Designing a minibinder against D-alanyl-D-alanine carboxypeptidase

A tryptophan on a loop is the most distinctive residue of the site examined here, where charged side chains mingle with greasy ones. The target is a D-alanyl-D-alanine carboxypeptidase from Alphaproteobacteria, and its partner is an 81-residue minibinder.

Target sequence: MNEYRKRVKKLEEIGRIRLSRNFWLREFLHSEIAAVHGITNKPDDLELAVAAGSRLCKELLEPLHQTFGSVRIRSGYRSWELNALGHRLGLGCASNEKNRAAHIWDRRDVEGRMGATACIVIPWFADYLEGGGDWRAMASWLYDHIPFASVTFFQRLGAFNLQWREEPERTVRSWRQPKGKLVLGDSLYPSSVRKAYSQFPPFCG

Starting binder: DEEEAQKFFQSVKIAVKNSGDDDEFAMRTLKAALEYARKNGFDGKVILAFVKRIAEEVKDYPELYAEAKKLVEKYKKKYGS

Predicted starting complex, target first:
Amino acid sequence: MNEYRKRVKKLEEIGRIRLSRNFWLREFLHSEIAAVHGITNKPDDLELAVAAGSRLCKELLEPLHQTFGSVRIRSGYRSWELNALGHRLGLGCASNEKNRAAHIWDRRDVEGRMGATACIVIPWFADYLEGGGDWRAMASWLYDHIPFASVTFFQRLGAFNLQWREEPERTVRSWRQPKGKLVLGDSLYPSSVRKAYSQFPPFCG
Amino acid sequence: DEEEAQKFFQSVKIAVKNSGDDDEFAMRTLKAALEYARKNGFDGKVILAFVKRIAEEVKDYPELYAEAKKLVEKYKKKYGS
């Protein structure tokens, strides 16, 4: 058949690559925008994409899965071509240079670091927030238990971007109230904030 | 060109609805896409029709809907008569 169908078949084959115990590459490759534009969201450098994606899954997503249960992937990997299209068309994608080692897993950043970002939803955490919980409890939990480079909390469903990267900066930002950047290590962790996650499920480790 | 315009607007609809549930980011995305459409010579009545459709798609999100309605009025003044 045509070149598009051949590329989709190849994408399905590489999607069977297992990144960790509970996560396969295919979960991160889905893109409605790619489908609309007839673009396969296939990594250009599969080895680097798998290396970065495996670190994200093993070091960040598996502890979350073991502790909170279900973790849903809202978005993950974007190829150089797909991110460039999304940026050019004003679809909310940062530039390719800003997305190196973030959504574009298969490009190192300007300092040579590899990294991977995914946007996730954890139903347990969404329920926690609907019950009046403070998103800063999750920020504190993440800081204490996993080696994230960057986290950004969004307004609905408790969704957040979660980045693994070499040489992590440990930044937390929020579009939920109180909005803005949190400085970890002092003002984020007063005694009351740190103990806010005491009602969370025990860390499985 | 007409086919490409439809793909573009379909993509903008997807991006706005999926903007990570962040109303401010969704509005910036919509505004940037409408500016792209203007700069690339899209017909003003087509742009107005699209903004109206987006407003209906987001009516369950009160703050986002209010902002989208402002855009509808802006584009009605510009292209609606």

All the structures and outcomes below come from computational predictions of the interface, not from measurements. Each variant is built from and compared with the working design, meaning the best so far, and substitutions are always in the binder.

1. F8L/D23K/A33F shrinks a side chain in helix 1, then reverses a charge and adds a ring in helix 2. The starting binder cannot be placed reliably, so the old residues have no assignable contacts. Swap these in and the binder ends up weaker in the prediction. It also lacks a dependable placement, so contacts cannot explain the loss.

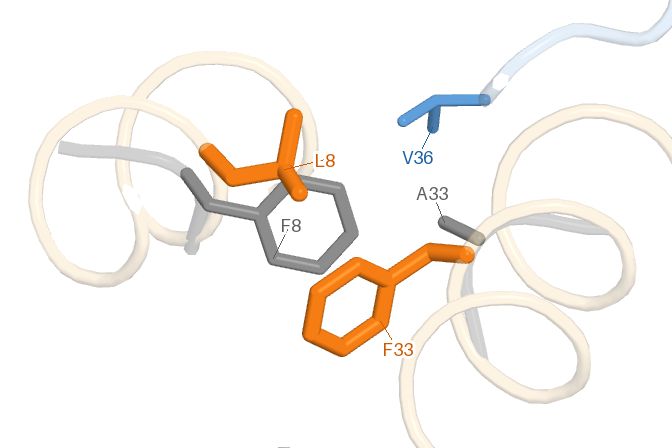
F8L and A33F near target V36, with the old binder laid onto the new pose, old side chains in gray, new ones in orange and target residues in blue. Only one of the repeated predictions is pictured each time, with dashes for its possible hydrogen bonds; only those that persist from model to model count as bonds in the text.

2. F8Y/S11R/E24G adds a hydroxyl and a positive charge to helix 1 and removes an acid from helix 2, again at positions without known partners. If we introduce it, what we see is looser predicted binding. The placement remains uncertain, and we keep the starting binder.

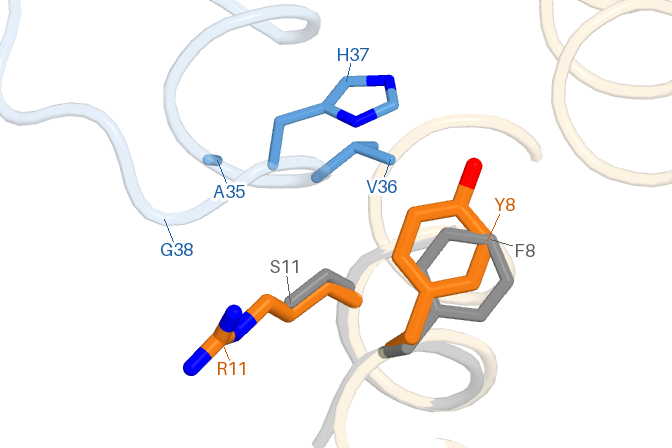
S11R and F8Y near target A35, V36, H37 and G38, with the old binder laid onto the new pose.

3. G20I replaces a glycine, with no established contacts, in the loop between helices 1 and 2. With it, the modelled association seems to improve greatly. The binder now docks convincingly, and the backbone of its I20 hydrogen-bonds to target R156. Since that bond does not use the new side chain, the gain may come from restricting a floppy loop. This becomes the working design.

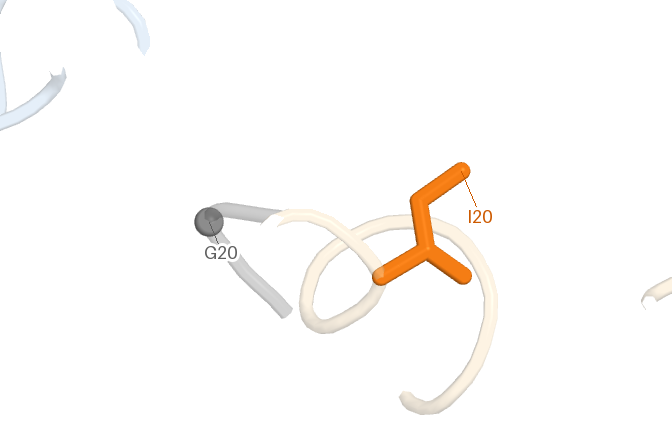
G20I, with the old binder laid onto the new pose and no target residue near enough to draw.

4. Q10Y/S11I/D21E changes Q10, which rests on target V36, and S11, which hydrogen-bonds to target H37 and touches L91. Binder D21 forms a salt bridge with target R74 and backbone bonds with Q155 and R156. The result is predicted to be a far looser binder than the working design. Reliable docking disappears, perhaps because isoleucine lacks serine's hydroxyl or the longer glutamate misplaces its charge.

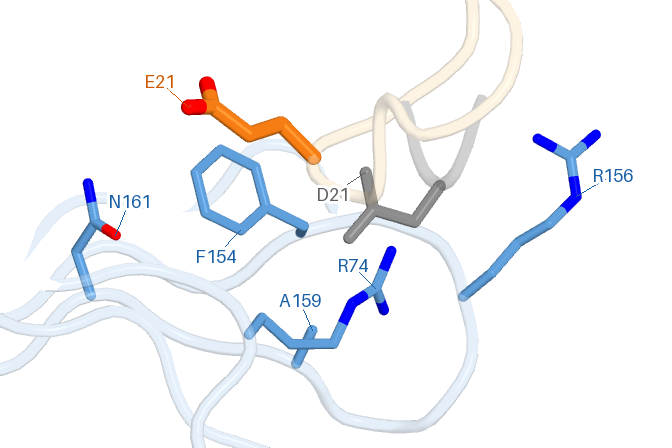
D21E near target R74, F154, R156 and A159, with the variant laid onto the earlier pose.

5. F8K/D22S/D23M replaces F8, which lies against target L89; D22, against target F154, Q155 and W175; and D23, salt-bridged to target R156. Relative to the working design, it is expected to bind far worse. No trustworthy placement emerges. Putting a charge beside a leucine and removing an arginine's acidic partner are both plausible costs.

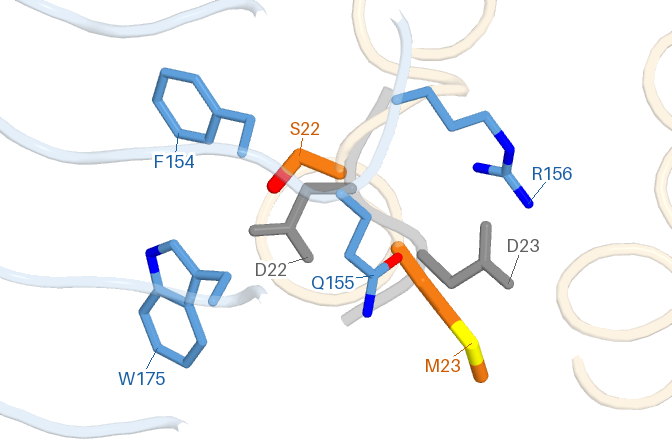
D22S and D23M near target F154, Q155, R156 and W175, with the variant laid onto the earlier pose.

6. R28F/T29M/A33Q alters helix 2, where R28 grazes target W175, T29 sits on target L91, and A33 brushes target L89, G90 and L91. Its status: computed affinity greatly diminished. The binder has no clear position, possibly because longer side chains at 29 and 33 crowd the target's loop.

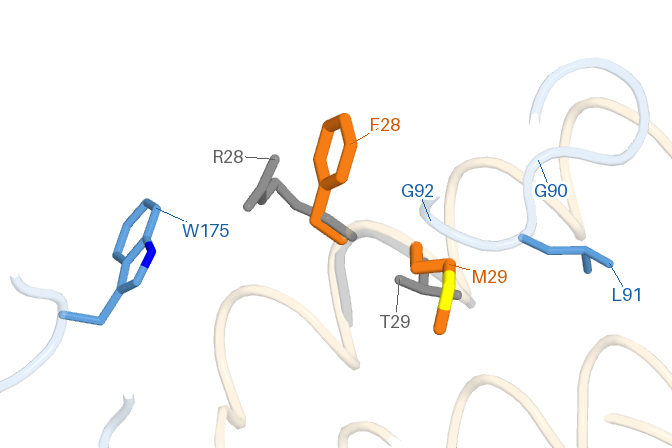
T29M and R28F near target G90, L91, G92 and W175, with the variant laid onto the earlier pose.

7. S11F/I14V/D21M/T29S changes the binder's partners for target H37, the E32 and I33 pair, R74 and L91, respectively. Swap these in and the predicted binder ends up much weaker. It no longer docks reliably. Losing the hydroxyl at 11 and the acid at 21 could explain this, as could thinner packing at 14 and 29.

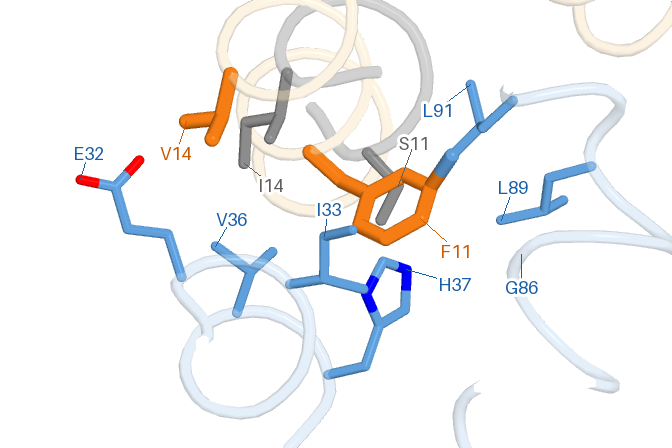
S11F and I14V among target E32, I33, V36, H37, L89 and L91.

8. I14Y/I20V/E24R/Y61D affects I14, against target E32 and I33, and I20 and Y61, both contacting target R156. Binder E24 touches target W175 and pairs with K179. If we introduce these substitutions, we see much looser modelled binding. The placement becomes uncertain. Arginine at 24 may repel target K179, though the other changes could matter as much.

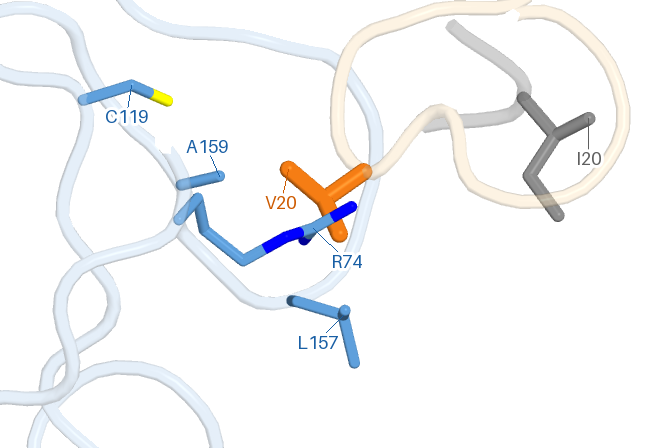
I20V near target R74, C119, L157 and A159, with the variant laid onto the earlier pose.

9. S11M/D22I/T29Y puts greasier side chains where S11 bonds to target H37, D22 meets target F154, Q155 and W175, and T29 touches target L91. With it, the predicted association seems to deteriorate sharply. No dependable arrangement remains, which suggests that hydrophobic neighbours do not guarantee room for extra bulk.

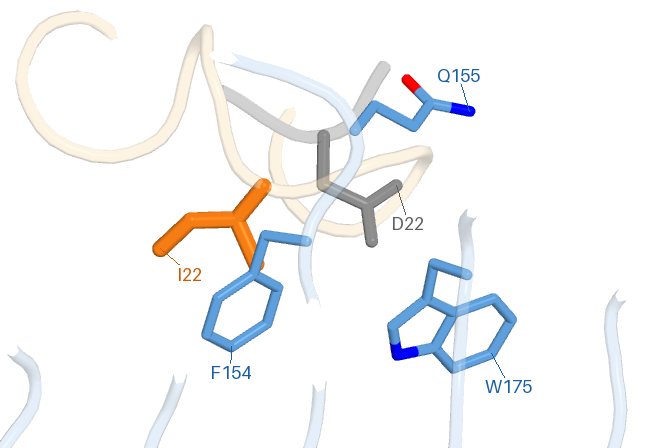
D22I near target F154, Q155 and W175, with the variant laid onto the earlier pose.

10. K7H/F25M/A32K replaces residues that lean on target V36, G92 and G90, respectively. The resulting binder is computed to be far looser than the working design. It cannot be positioned with confidence. Lysine may fit poorly where a small alanine approached the target's backbone, but that substitution is not tested alone.

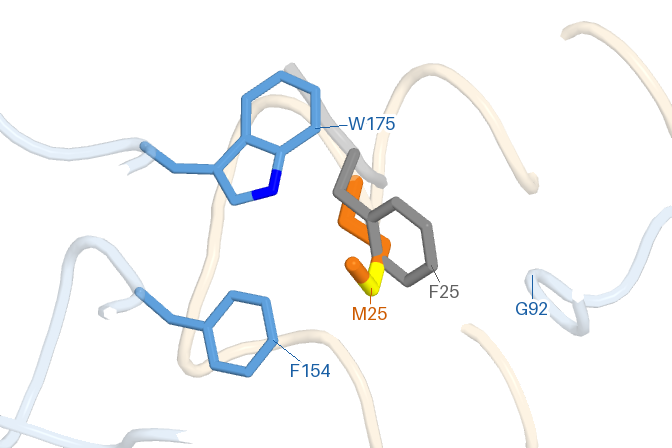
F25M near target G92, F154 and W175.

11. V12L/F25E/A32N/K78L changes the partners of target L91, G92 and G90, plus binder K78, which has no lasting contact. Relative to the working design, it probably binds worse, according to the prediction. Binder L12 still meets target L91 and E25 reaches target W175, but N32 loses touch. Elsewhere, binder N18 gains a backbone bond to target R74, while S11, I20 and E24 lose their contacts with target L91, R156 and W175. These scattered losses may outweigh the gains.

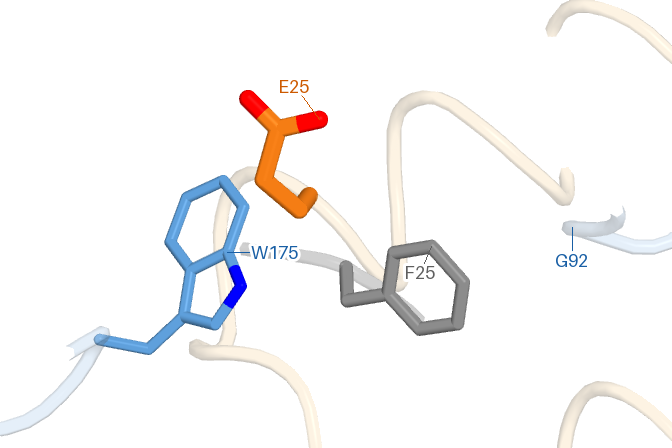
F25E near target G92 and W175.

12. N18Q/I20L/D22N makes conservative changes where N18 skims target E32 and R74, I20 bonds to target R156, and D22 touches target F154, Q155 and W175. Its status: predicted affinity improved. Binder Q18 now hydrogen-bonds to target E32 and makes a backbone bond to R74. Binder L20 keeps the backbone bond, and N22 keeps target Q155 and W175. Glutamine's extra reach may help, though its share is not isolated. All three substitutions enter the working design.

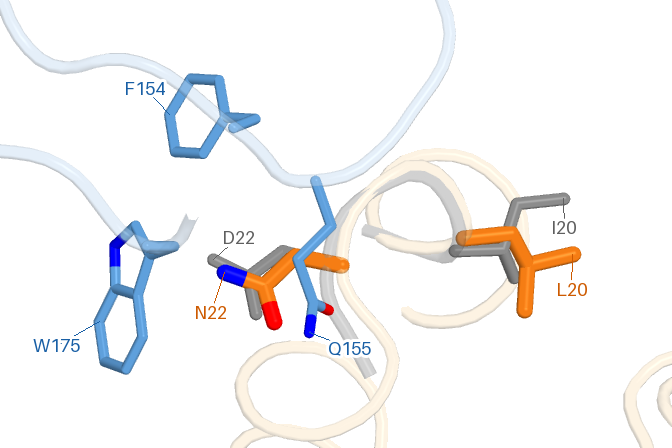
D22N and I20L with target F154, Q155 and W175.

13. A33G removes the methyl group from a residue that lightly touches target L89 and G90. Swap it in and the binder ends up far weaker in the model. Binder G33 has no stable contact. Binder R28 and Y36 lose target W175 and R88, although D23 gains a hydrogen bond to target Q155. Glycine may let helix 2 shift unfavorably in this particular sequence.

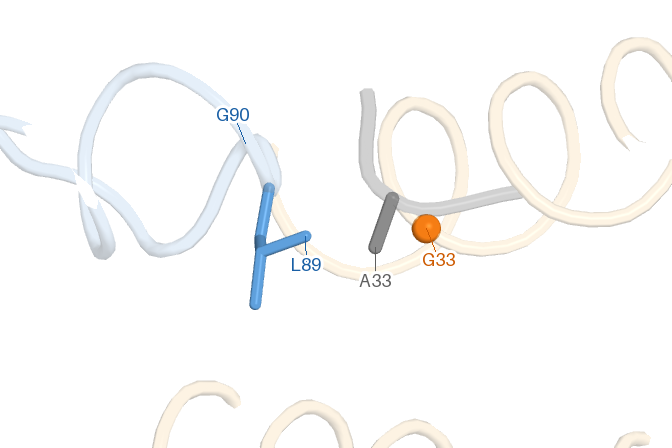
A33G beside target L89 and G90.

14. Q18F/D23E/Y61Q replaces Q18, bonded to target E32 and R74; D23, bonded to target Q155 and R156; and Y61, resting on target R156. If we introduce it, we see far looser predicted binding. The binder adopts another pose, with F18 against target V8, L11, E12, R26 and H30, while its E23 and Q61 lack steady partners. The original polar contacts probably help specify where it docks.

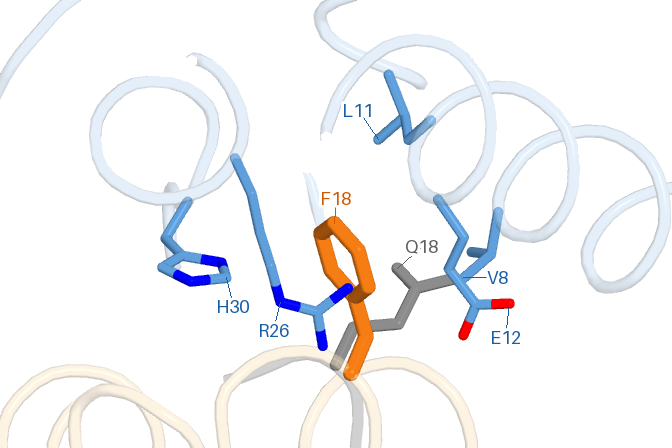
Q18F among target V8, L11, E12, R26 and H30, with the old binder laid onto the new pose.

15. A5K/V12L/F25K/A33G changes A5, which has no regular partner; V12, on target L91; F25, on target G92; and A33, brushing target L89 and G90. With it, the computed association seems to improve. Binder G33 now forms a backbone-to-backbone hydrogen bond with target G90, L12 retains target L91, K25 grazes target F154, and K5 stays uninvolved. Binder D21 adds packing against target R74, and D23 a hydrogen bond to target Q155. Since A33G alone scored much worse, its effect appears to depend on its companions, which may allow a closer backbone approach. All four substitutions are carried forward.

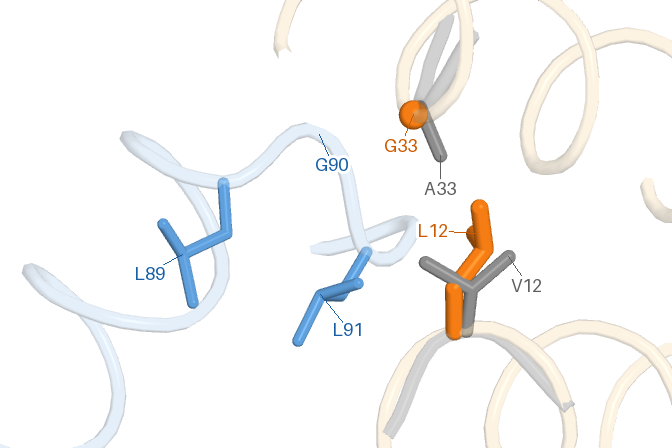
V12L and A33G beside target L89, G90 and L91.

16. F8Q/S11N/E24D/Y61L changes F8, on target L89; S11, contacting target I33 and H37; E24, contacting target W175 and K179; and Y61, on target R156. The result is expected to be a much looser binder than the working design. Binder N11 and L61 preserve their contacts, but Q8 only skims target V36, H37 and L89. Binder D24 keeps target W175 but loses the salt bridge. A missing ring and an acid too short to reach are likely costs.

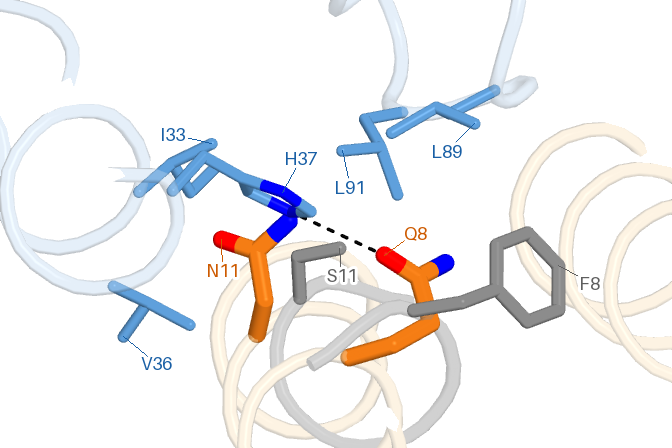
S11N and F8Q among target I33, V36, H37, L89 and L91.

17. Q10L/L20D/D21T changes Q10, on target V36, and moves the loop's acid back one position. Beforehand, L20 makes a backbone bond to target R156 and D21 pairs with target R74. Relative to the working design, this variant is predicted to bind worse. Binder L10 keeps target V36, D20 takes over the salt bridge, and T21 preserves backbone bonds to target Q155 and R156. Binder N22 gains target F154, while D23 loses a hydrogen bond to target Q155. So much survives that the contacts do not clearly explain the drop, and the variant is set aside.

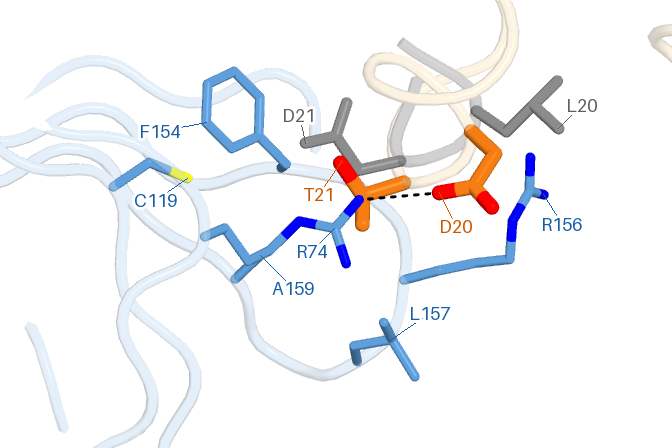
D21T and L20D near target R74, F154, R156, L157 and A159.

The best design overall is variant 15, which carries A5K/V12L/N18Q/G20L/D22N/F25K/A33G. Its interface is modelled with confidence, and it is predicted to bind far better than the start.

Final binder: DEEEKQKFFQSLKIAVKQSLDNDEKAMRTLKAGLEYARKNGFDGKVILAFVKRIAEEVKDYPELYAEAKKLVEKYKKKYGS

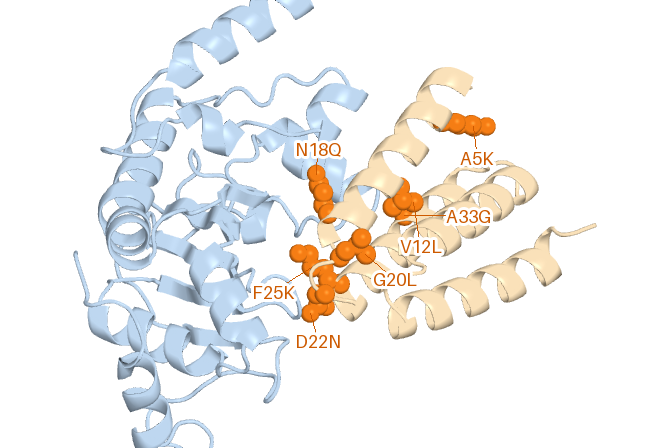
The whole final complex, with the target in pale blue, the binder in pale orange and side chains that differ from the start as orange spheres.

The predictions favor a binder loop that lays its backbone along target Q155 and R156. Isoleucine or leucine suits binder position 20, where replacing glycine with isoleucine gives the only gain traced to a single substitution. Around it, the favored design has acids facing the target's positive charges: D21 for target R74, D23 for target R156 and E24 for target K179. Binder Q18 reaches target E32, the compact, polar N22 sits against target W175, and Y61 rests on target R156.

Along the helices, the predictions favor hydrophobic binder residues at F8 against target L89, L12 and A15 against target L91, and I14 against target I33, with a small polar S11 for target H37. Binder T29, A32 and G33 keep the surface low beside target G90 and L91, while Y36 covers target R88 and L89. Glycine at 33 is favored only with its accompanying substitutions.

The predictions disfavor bulky side chains at binder positions 11 and 29, a ring at 18, polar replacements for F8, and removing, moving or resizing the acids at 21, 23 and 24. These warnings come from combined substitutions, so each marks a likely risk whose individual cost is unknown.